User: The target is a VapC family toxin from a type II toxin-antitoxin system of Halobacteria: MSVPDRVVFDIEPIVAHADDEPGSESVEEYLNAITAENATGYISRVNLTEIRYIIARKYDRNVADEYLDWLLDLGLTPVNIEALWDNAAEYVIEYNPSLGDSFALATAEAVDGTLLVGADDDYDDITTVAIERFREDPA

The starting binder is this nanobody: QLQLVESGGGLVQAGGSMRLSCAASGSIDGPLMGWHRQAPGKQRELVAAIGKDRIYYDDSVKGRFTISRDNTKNTVYLQMNSLKVEDTAVYYCARPDFGGGIRRYWGQGTQVTVSS

Predicted starting complex, target first:
């Protein structure tokens, strides 16, 4: 599989990796490419916030802290809200995604990157950013 | 498959000390290692954890317990001083795995009983 030069994550691929859901092996290929410096990975601070409390509620706070440290140590680059909030608002106005998804879209636009999404067809109408799916067949 | 084996538990009087060991069948360098405990009728709770660059202690044991590790022996230790009756529990060693997702490997546990 050819991994894009710039990959943007929201919570779905990260949670799929964390929980070993269908498509987790595909997400590992993206993460491995980032570790090897064959791609650059990005994630908004809003999405990091979501991942932290989702993982902390499912496991505990220490696991969430260590998992986030592990993700960042791989080379995943946080993107600050200041750079994103205005475009994220425009995405909500135009497409009505969740707030977290709007920040992921804004991140992909800001870094000229490819947003990594699941099998969900909510993204079919979005043409302003490149989109790649880490899983295709919902169970 | 990673195995964790706890040892060192037993009976001790309040105010006493005890050292628990957790021997791992593989490398413990880098990942978070933790000690949890479960008192009768209660949920398992995190007591102490040691990662690459950080150490965590629950407030109830801070200053009395010390977690450490020996990477050459793949062993994590919990030194427990100034033991109280409320420290009575089964103590479990745990390790999450991040490369293939978040999962926890647990040992079988070792009983610690603190008598007054």
């Amino acid at each position: 599989m050819s991994v894009p030069d710039r990959v943007v994550f929201d919570i779905e691929p990260i949670v799929a990796h964390a929980d070993d859901e269908p498509g987790s092996e595909s997400v590992e290929e993206y993460l491995n490419a980032i570790t090897a410096e064959n791609a650059t990975g990005y994630i908004s601070r809003v999405n990091l916030t979501e991942i932290r409390y989702i993982i902390a509620r499912k496991y505990d706070r220490n696991v969430a802290d260590e998992y986030l440290d592990w993700l960042l140590d791989l080379g995943l680059t946080p993107v600050n809200i200041e750079a994103l909030w205005d475009n994220a608002a425009e995405y909500v106005i135009e497409y009505n995604p969740s707030l977290g998804d709007s920040f992921a879209l804004a991140t992909a636009e800001a870094v000229d990157g490819t947003l990594l999404v699941g099998a969900d067809d909510d993204y079919d109408d979005i043409t302003t950013v490149a989109i790649e799916r880490f899983r295709e067949d919902p169970a | 498959q990673l195995q964790l084996v706890e040892s060192g538990g037993g009976l001790v009087q309040a105010g006493g000390s005890m050292r628990l060991s957790c021997a791992a069948s593989g490398s413990i360098d880098g990942p978070l290692m933790g000690w949890h405990r479960q008192a009768p009728g209660k949920q398992r709770e995190l007591v102490a954890a040691i990662g690459k660059d950080r150490i965590y202690y629950d407030d109830s044991v801070k200053g009395r317990f010390t977690i450490s590790r020996d990477n050459t022996k793949n062993t994590v230790y919990l030194q427990m001083n100034s033991l109280k009756v409320e420290d009575t529990a089964v103590y479990y060693c745990a390790r999450p795995d991040f490369g293939g997702g978040i999962r926890r490997y647990w040992g079988q546990g070792t009983q610690v009983t603190v008598s007054s």

Where do they meet?

Reply: On a mostly helical surface. The structures and the effects on binding are all computational calls, not measurements. Numbering runs sequentially along each chain, with no antibody scheme, and residues are the binder's unless marked as the target's.

In CDR3, I102 sits in a pocket of target A18, I55, Y59, V63 and Y67, with a hydrogen bond between its backbone and that of target A18. F98 rests against target E66, Y67 and W70. CDR1 and CDR2 meet the helix carrying target N62 and E66.

User: Call the best design so far the parent sequence. For the first step, is Y56H/I102Y predicted to strengthen or weaken binding?

Reply: It is predicted to weaken it. In the parent, Y56 in CDR2 touches target N62 and I102 fills its pocket, but the variant cannot be placed reliably. Tyrosine may be too bulky for the pocket, though either substitution could be responsible.

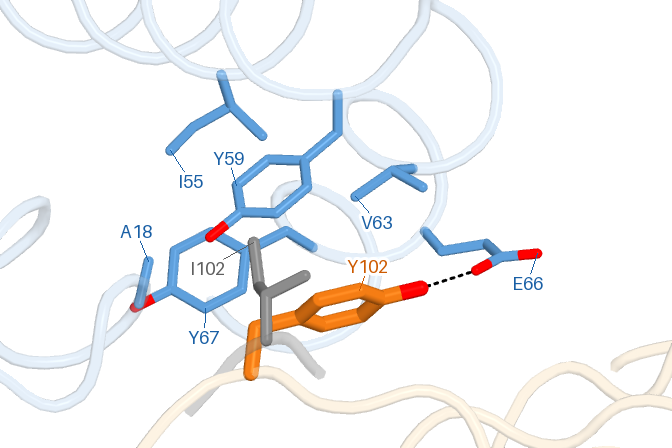
I102Y with target A18, I55, Y59, V63, E66 and Y67, showing the old side chain in gray, the new in orange and target residues in blue. These views use one predicted model apiece and draw its polar contacts as dashes; some don't hold up in repeat predictions, and the text doesn't count them.

User: So if I introduce Y56I, does binding go down?

Reply: No, predicted binding holds steady, and the parent stays. Isoleucine lies against target N62 as tyrosine does, while framework L46 loses touch with that residue. The ring and hydroxyl at 56 appear dispensable.

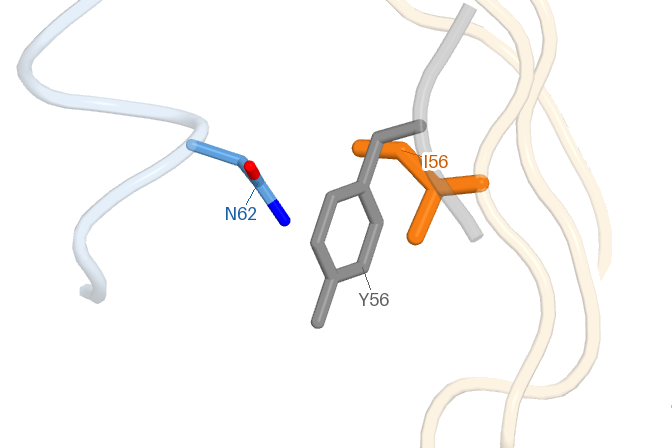
Y56I beside target N62.

User: Is L32I/I102V better, worse or the same as the parent sequence?

Reply: Worse, by prediction. L32 in CDR1 contacts target E66 in the parent, whereas the variant has no dependable bound arrangement. Valine could underfill the pocket at 102, or isoleucine's branching could fit poorly at 32. This pair does not separate the two.

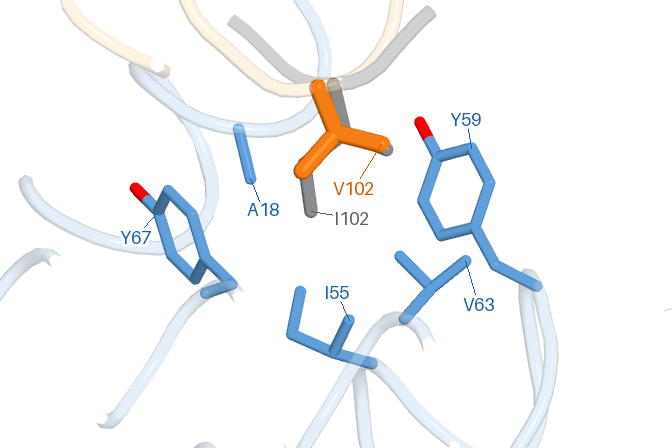
I102V among target A18, I55, Y59, V63 and Y67.

User: How would you characterise the impact of F98M/I102W on the bound state?

Reply: It is predicted to be destabilised. Methionine removes the ring lying against target E66, Y67 and W70, and tryptophan is much larger than isoleucine. Lost aromatic contact and a crowded pocket are both plausible, but the variant's placement is too uncertain to tell.

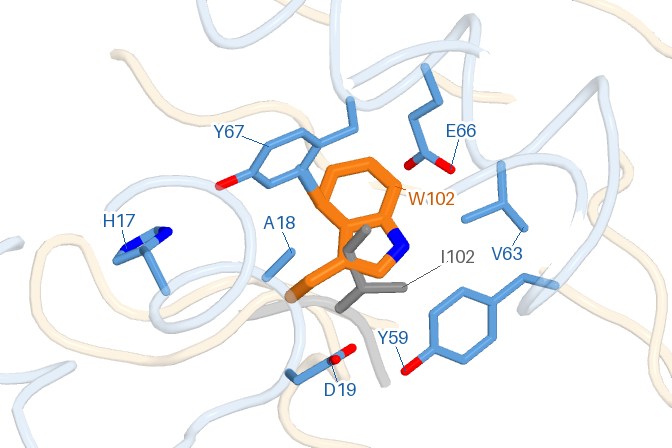
I102W with target H17, A18, D19, Y59, V63, E66 and Y67.

User: Good or bad for binding: P31K/R104Y?

Reply: Good, with a large predicted gain, so this becomes the parent sequence. Position 104 in CDR3 trades a salt bridge with target D60 for contact with target Y59. L32 gains contact with target V63 and G101 gains a backbone hydrogen bond to target H17, while L46 leaves target N62.

Neither proline nor lysine at 31 in CDR1 touches the target consistently. A tyrosine covering an aromatic neighbour may be worth more than a salt bridge competing with water, but removing proline could also reshape CDR1, so the credit belongs to the pair.

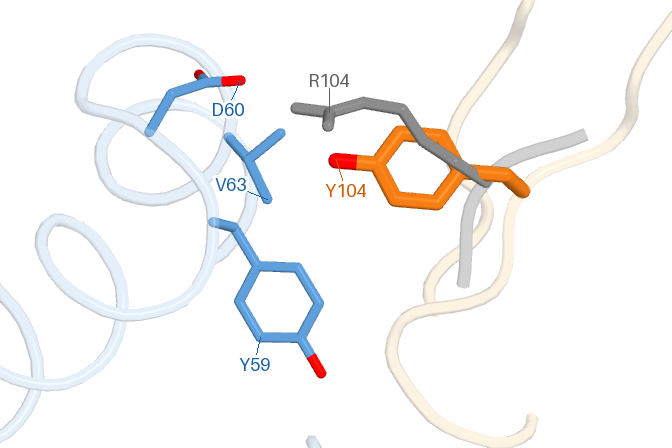
R104Y near target Y59, D60 and V63.

User: Is G100Y predicted to strengthen or weaken binding?

Reply: Neither; predicted binding stays about the same, and G100 is kept. This CDR3 glycine only grazes target H17 and E28. Tyrosine settles against target E28, but a ring beside a charged side chain seems to add little here.

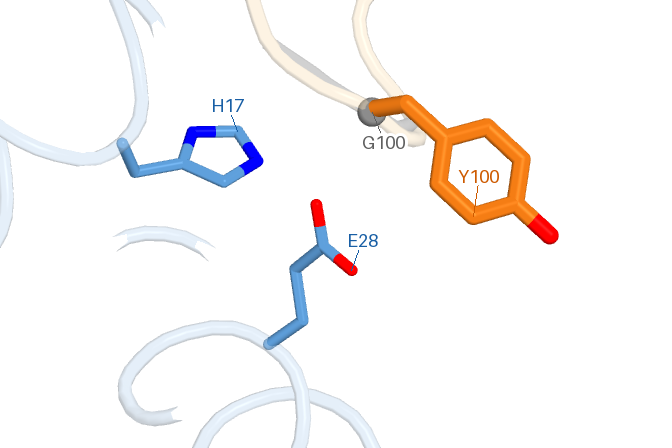
G100Y with target H17 and E28.

User: If I introduce R54Y/I102Y, does binding go down?

Reply: Yes, predicted binding drops sharply. In the current parent, R54 in CDR2 lies against target D65 and forms a salt bridge with it. Tyrosine cannot supply that charge, and a ring at 102 may again crowd the pocket. Both are inferences, since no trustworthy pose emerges.

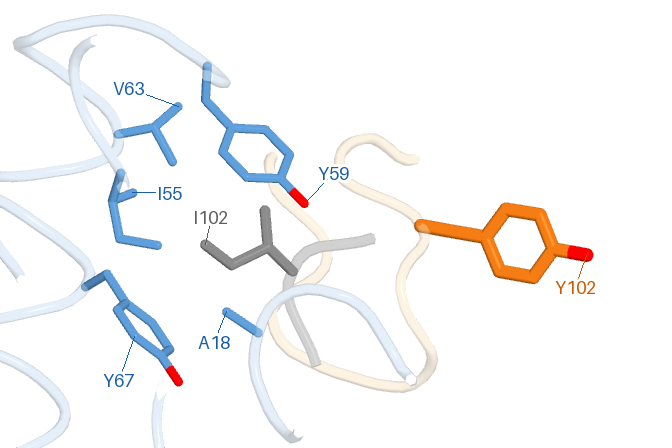
I102Y, with the variant overlaid on the parent's pose, among target A18, I55, Y59, V63 and Y67.

User: Is G101S/I102L better, worse or the same?

Reply: Far worse in the predictions. Leucine keeps isoleucine's pocket neighbours and the backbone bond to target A18. Serine at 101 touches target D20, but the backbone bonds from positions 99 and 101 to target H17 disappear, as does L32's contact with target N62. The loop may need glycine's flexibility, or leucine's different shape may displace it.

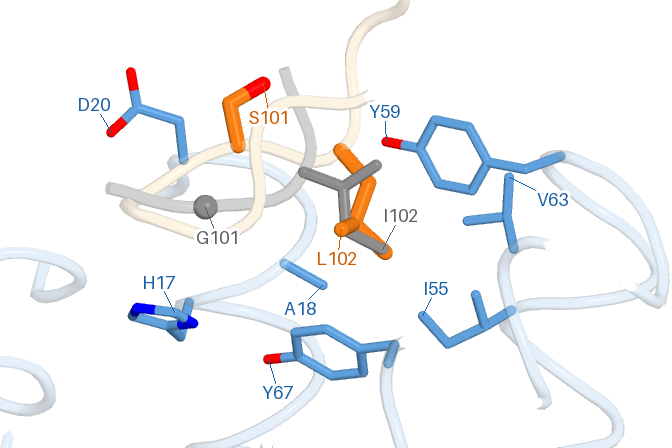
G101S/I102L with target H17, A18, D20, I55, Y59, V63 and Y67.

User: What does R54V do to the bound state?

Reply: It is predicted to destabilise it. The contact and salt bridge with target D65 go, and valine merely brushes target N62. This step isolates position 54 and suggests that arginine's reach and positive charge suit this acidic spot.

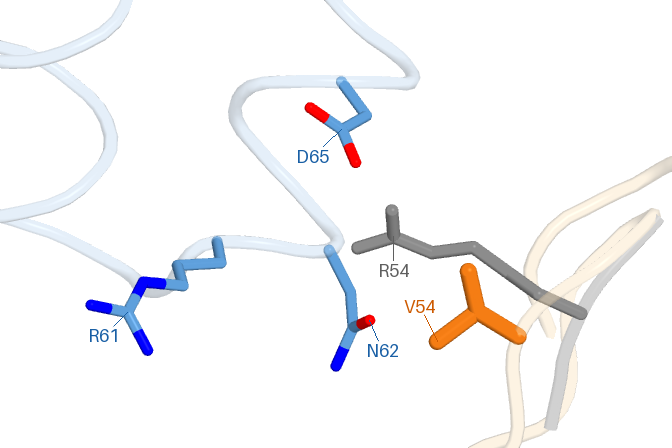
R54V near target R61, N62 and D65.

User: Good or bad for binding: G99Y/Y104R?

Reply: Bad, with a large predicted loss. Tyrosine at 99 in CDR3 meets target W70 but gives up the backbone bond to target H17, while G100 gains one to target E28. Arginine at 104 recovers the salt bridge with target D60 and loses target Y59. That fits a preference for tyrosine at 104, although bulk at 99 could also be costly.

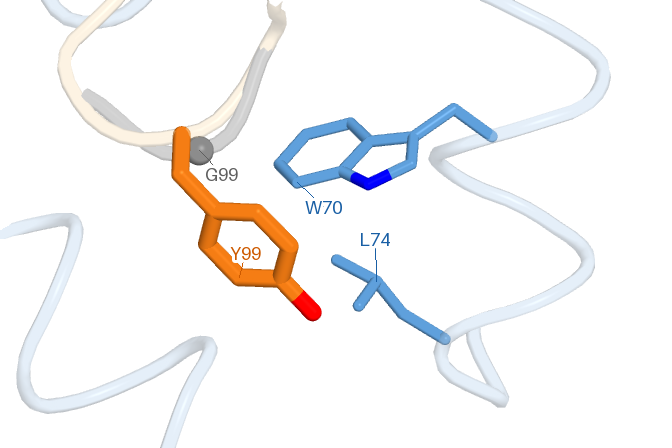
G99Y with target W70 and L74.

User: Is G51K predicted to strengthen or weaken binding?

Reply: Neither; predicted binding is about level, so the parent stands. G51 in CDR2 hardly reaches target E66, whereas lysine lies against it and forms salt bridges with target E66 and D69. However, R54 loses its close fit against target D65, and G99 its backbone bond to target H17. The gains and losses may cancel.

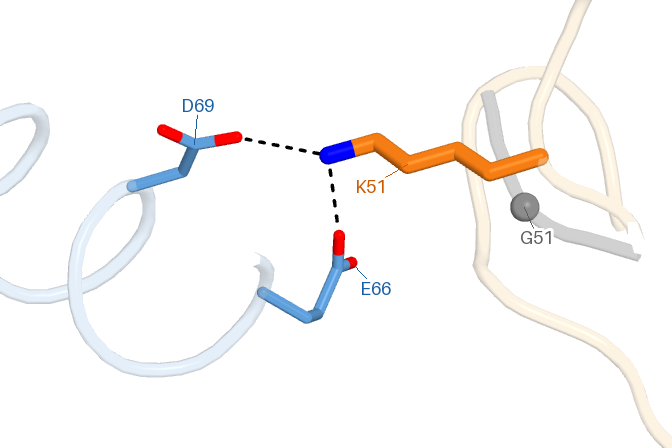
G51K beside target E66 and D69.

User: So with R54D/I102R, does binding go down?

Reply: Yes, it is predicted to fall steeply. The variant has no reliable placement, so the explanation rests on chemistry. Aspartate at 54 would face the like charge of target D65, and arginine at 102 would bring a charge into a largely hydrophobic pocket.

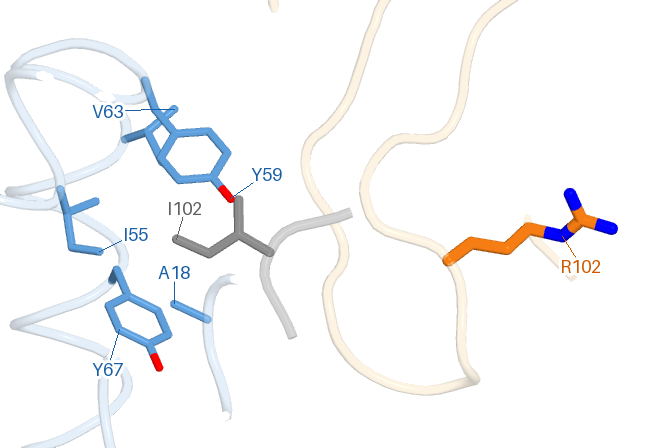
I102R, with the variant overlaid on the parent's pose, among target A18, I55, Y59, V63 and Y67.

User: Is G99P better, worse or the same as the parent sequence?

Reply: Better, by prediction, and it is carried forward. Proline exchanges the backbone bond to target H17 for contact with target W70, and G100 gains a backbone bond to target E28. Tyrosine at 99 makes the same exchange in a much poorer variant, though one that also lacks Y104. Proline's compact ring may help by stiffening the loop against the tryptophan.

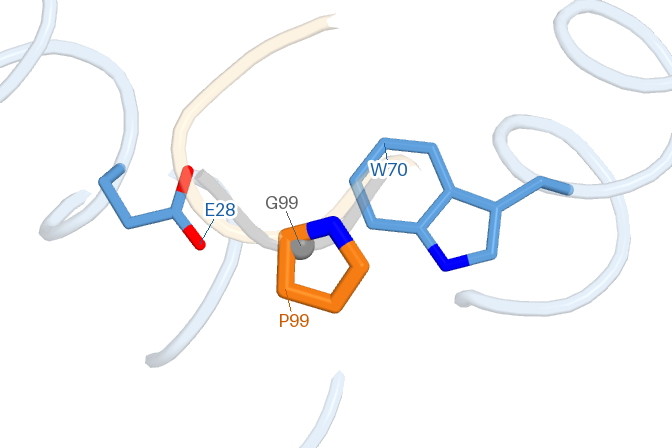
G99P with target E28 and W70.

User: How would you characterise the impact of L32V/P99G on the bound state?

Reply: It is predicted to be stabilised, making this the parent sequence. Valine keeps leucine's contacts with target N62, V63 and E66 and adds a backbone hydrogen bond to target E66. G99 leaves target W70 and regains its bond to target H17, and G51 gains a backbone bond to target N62.

There are apparent costs. R54 comes near the like charges of target R52 and R61 and fits less closely against target D65, while Y56 loses target N62 and P96 loses target V63. Still, this design differs from the lower-ranked P31K/R104Y parent only by L32V, which points to valine. Its shorter side chain may let the backbone approach the helix.

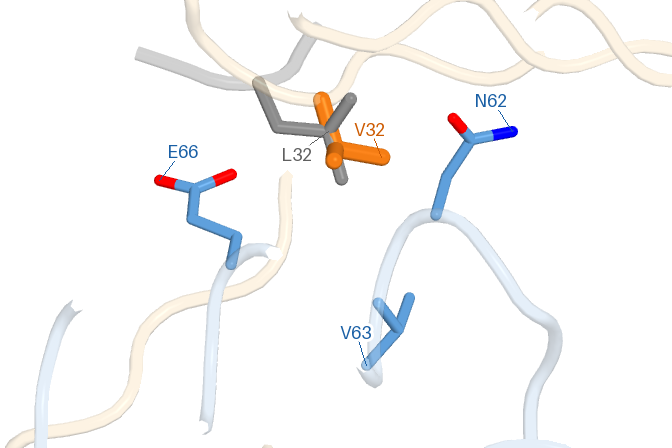
L32V beside target N62, V63 and E66.

User: Good or bad for binding: G51S?

Reply: Bad, the predictions say. Serine touches target N62 and hydrogen bonds to it, in place of glycine's backbone bond. Those contacts do not explain the loss. Space may be tight here, though lysine is tolerated in the earlier parent with L32.

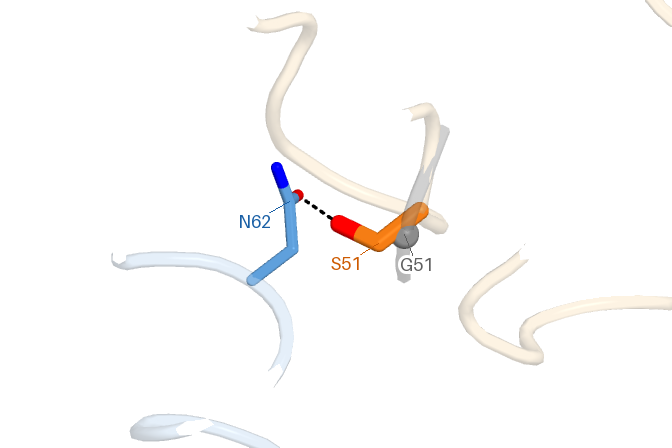
G51S beside target N62.

User: In this parent, is G99P predicted to strengthen or weaken binding?

Reply: Neither; predicted binding stays about the same, and G99 remains. Proline again swaps the bond to target H17 for contact with target W70, and G100 bonds to target E28. P96 regains target V63, but R103 loses a salt bridge with target D20. Proline's advantage alongside L32 thus does not carry over to V32.

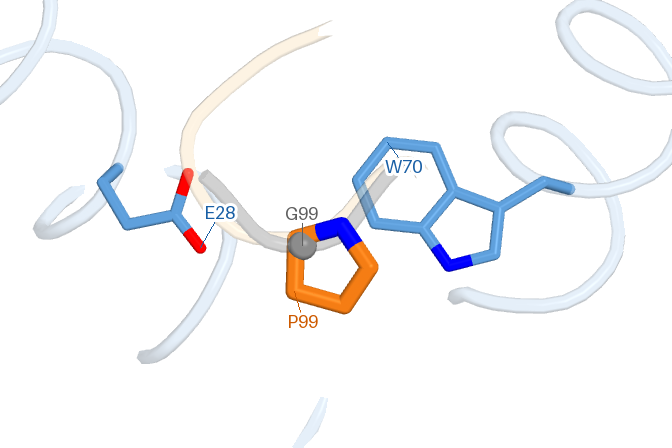
G99P near target E28 and W70.

User: Which design ranks best overall?

Reply: The one carrying P31K/L32V/R104Y, which has a confidently modelled interface and is predicted to bind far better than the start: QLQLVESGGGLVQAGGSMRLSCAASGSIDGKVMGWHRQAPGKQRELVAAIGKDRIYYDDSVKGRFTISRDNTKNTVYLQMNSLKVEDTAVYYCARPDFGGGIRYYWGQGTQVTVSS

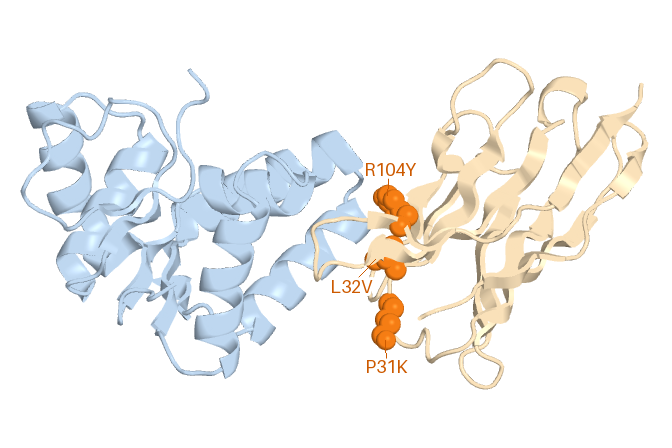
The whole final complex, with the target pale blue, the binder pale orange and the side chains changed by P31K/L32V/R104Y as orange spheres.

User: What does this target want from a binder?

Reply: The predictions favor a CDR3 with a hydrophobic core: isoleucine at 102 in the pocket, F98 against target Y67 and W70, and tyrosine at 104 against target Y59, whose gain is seen together with K31. The backbones of F98, G99 and G101 hydrogen bond to target H17, though proline also serves at 99.

Along the helix, they favor a compact valine at 32 with glycine at 51, and a long, positive side chain at 54 for target D65. R95 and R103 add salt bridges with target E66 and D20, although neither position is varied. Isoleucine at 56 and tyrosine at 100 are tolerated without benefit.

They disfavor valine at 54, serine at 51 alongside V32, and disturbing the region around 102. Every variant replacing I102 ranks lower, whether the replacement is smaller, larger, similar or charged, though each also carries another substitution. Added contacts alone do not ensure stronger predicted binding, so each is best weighed against what the rest of the interface gives up.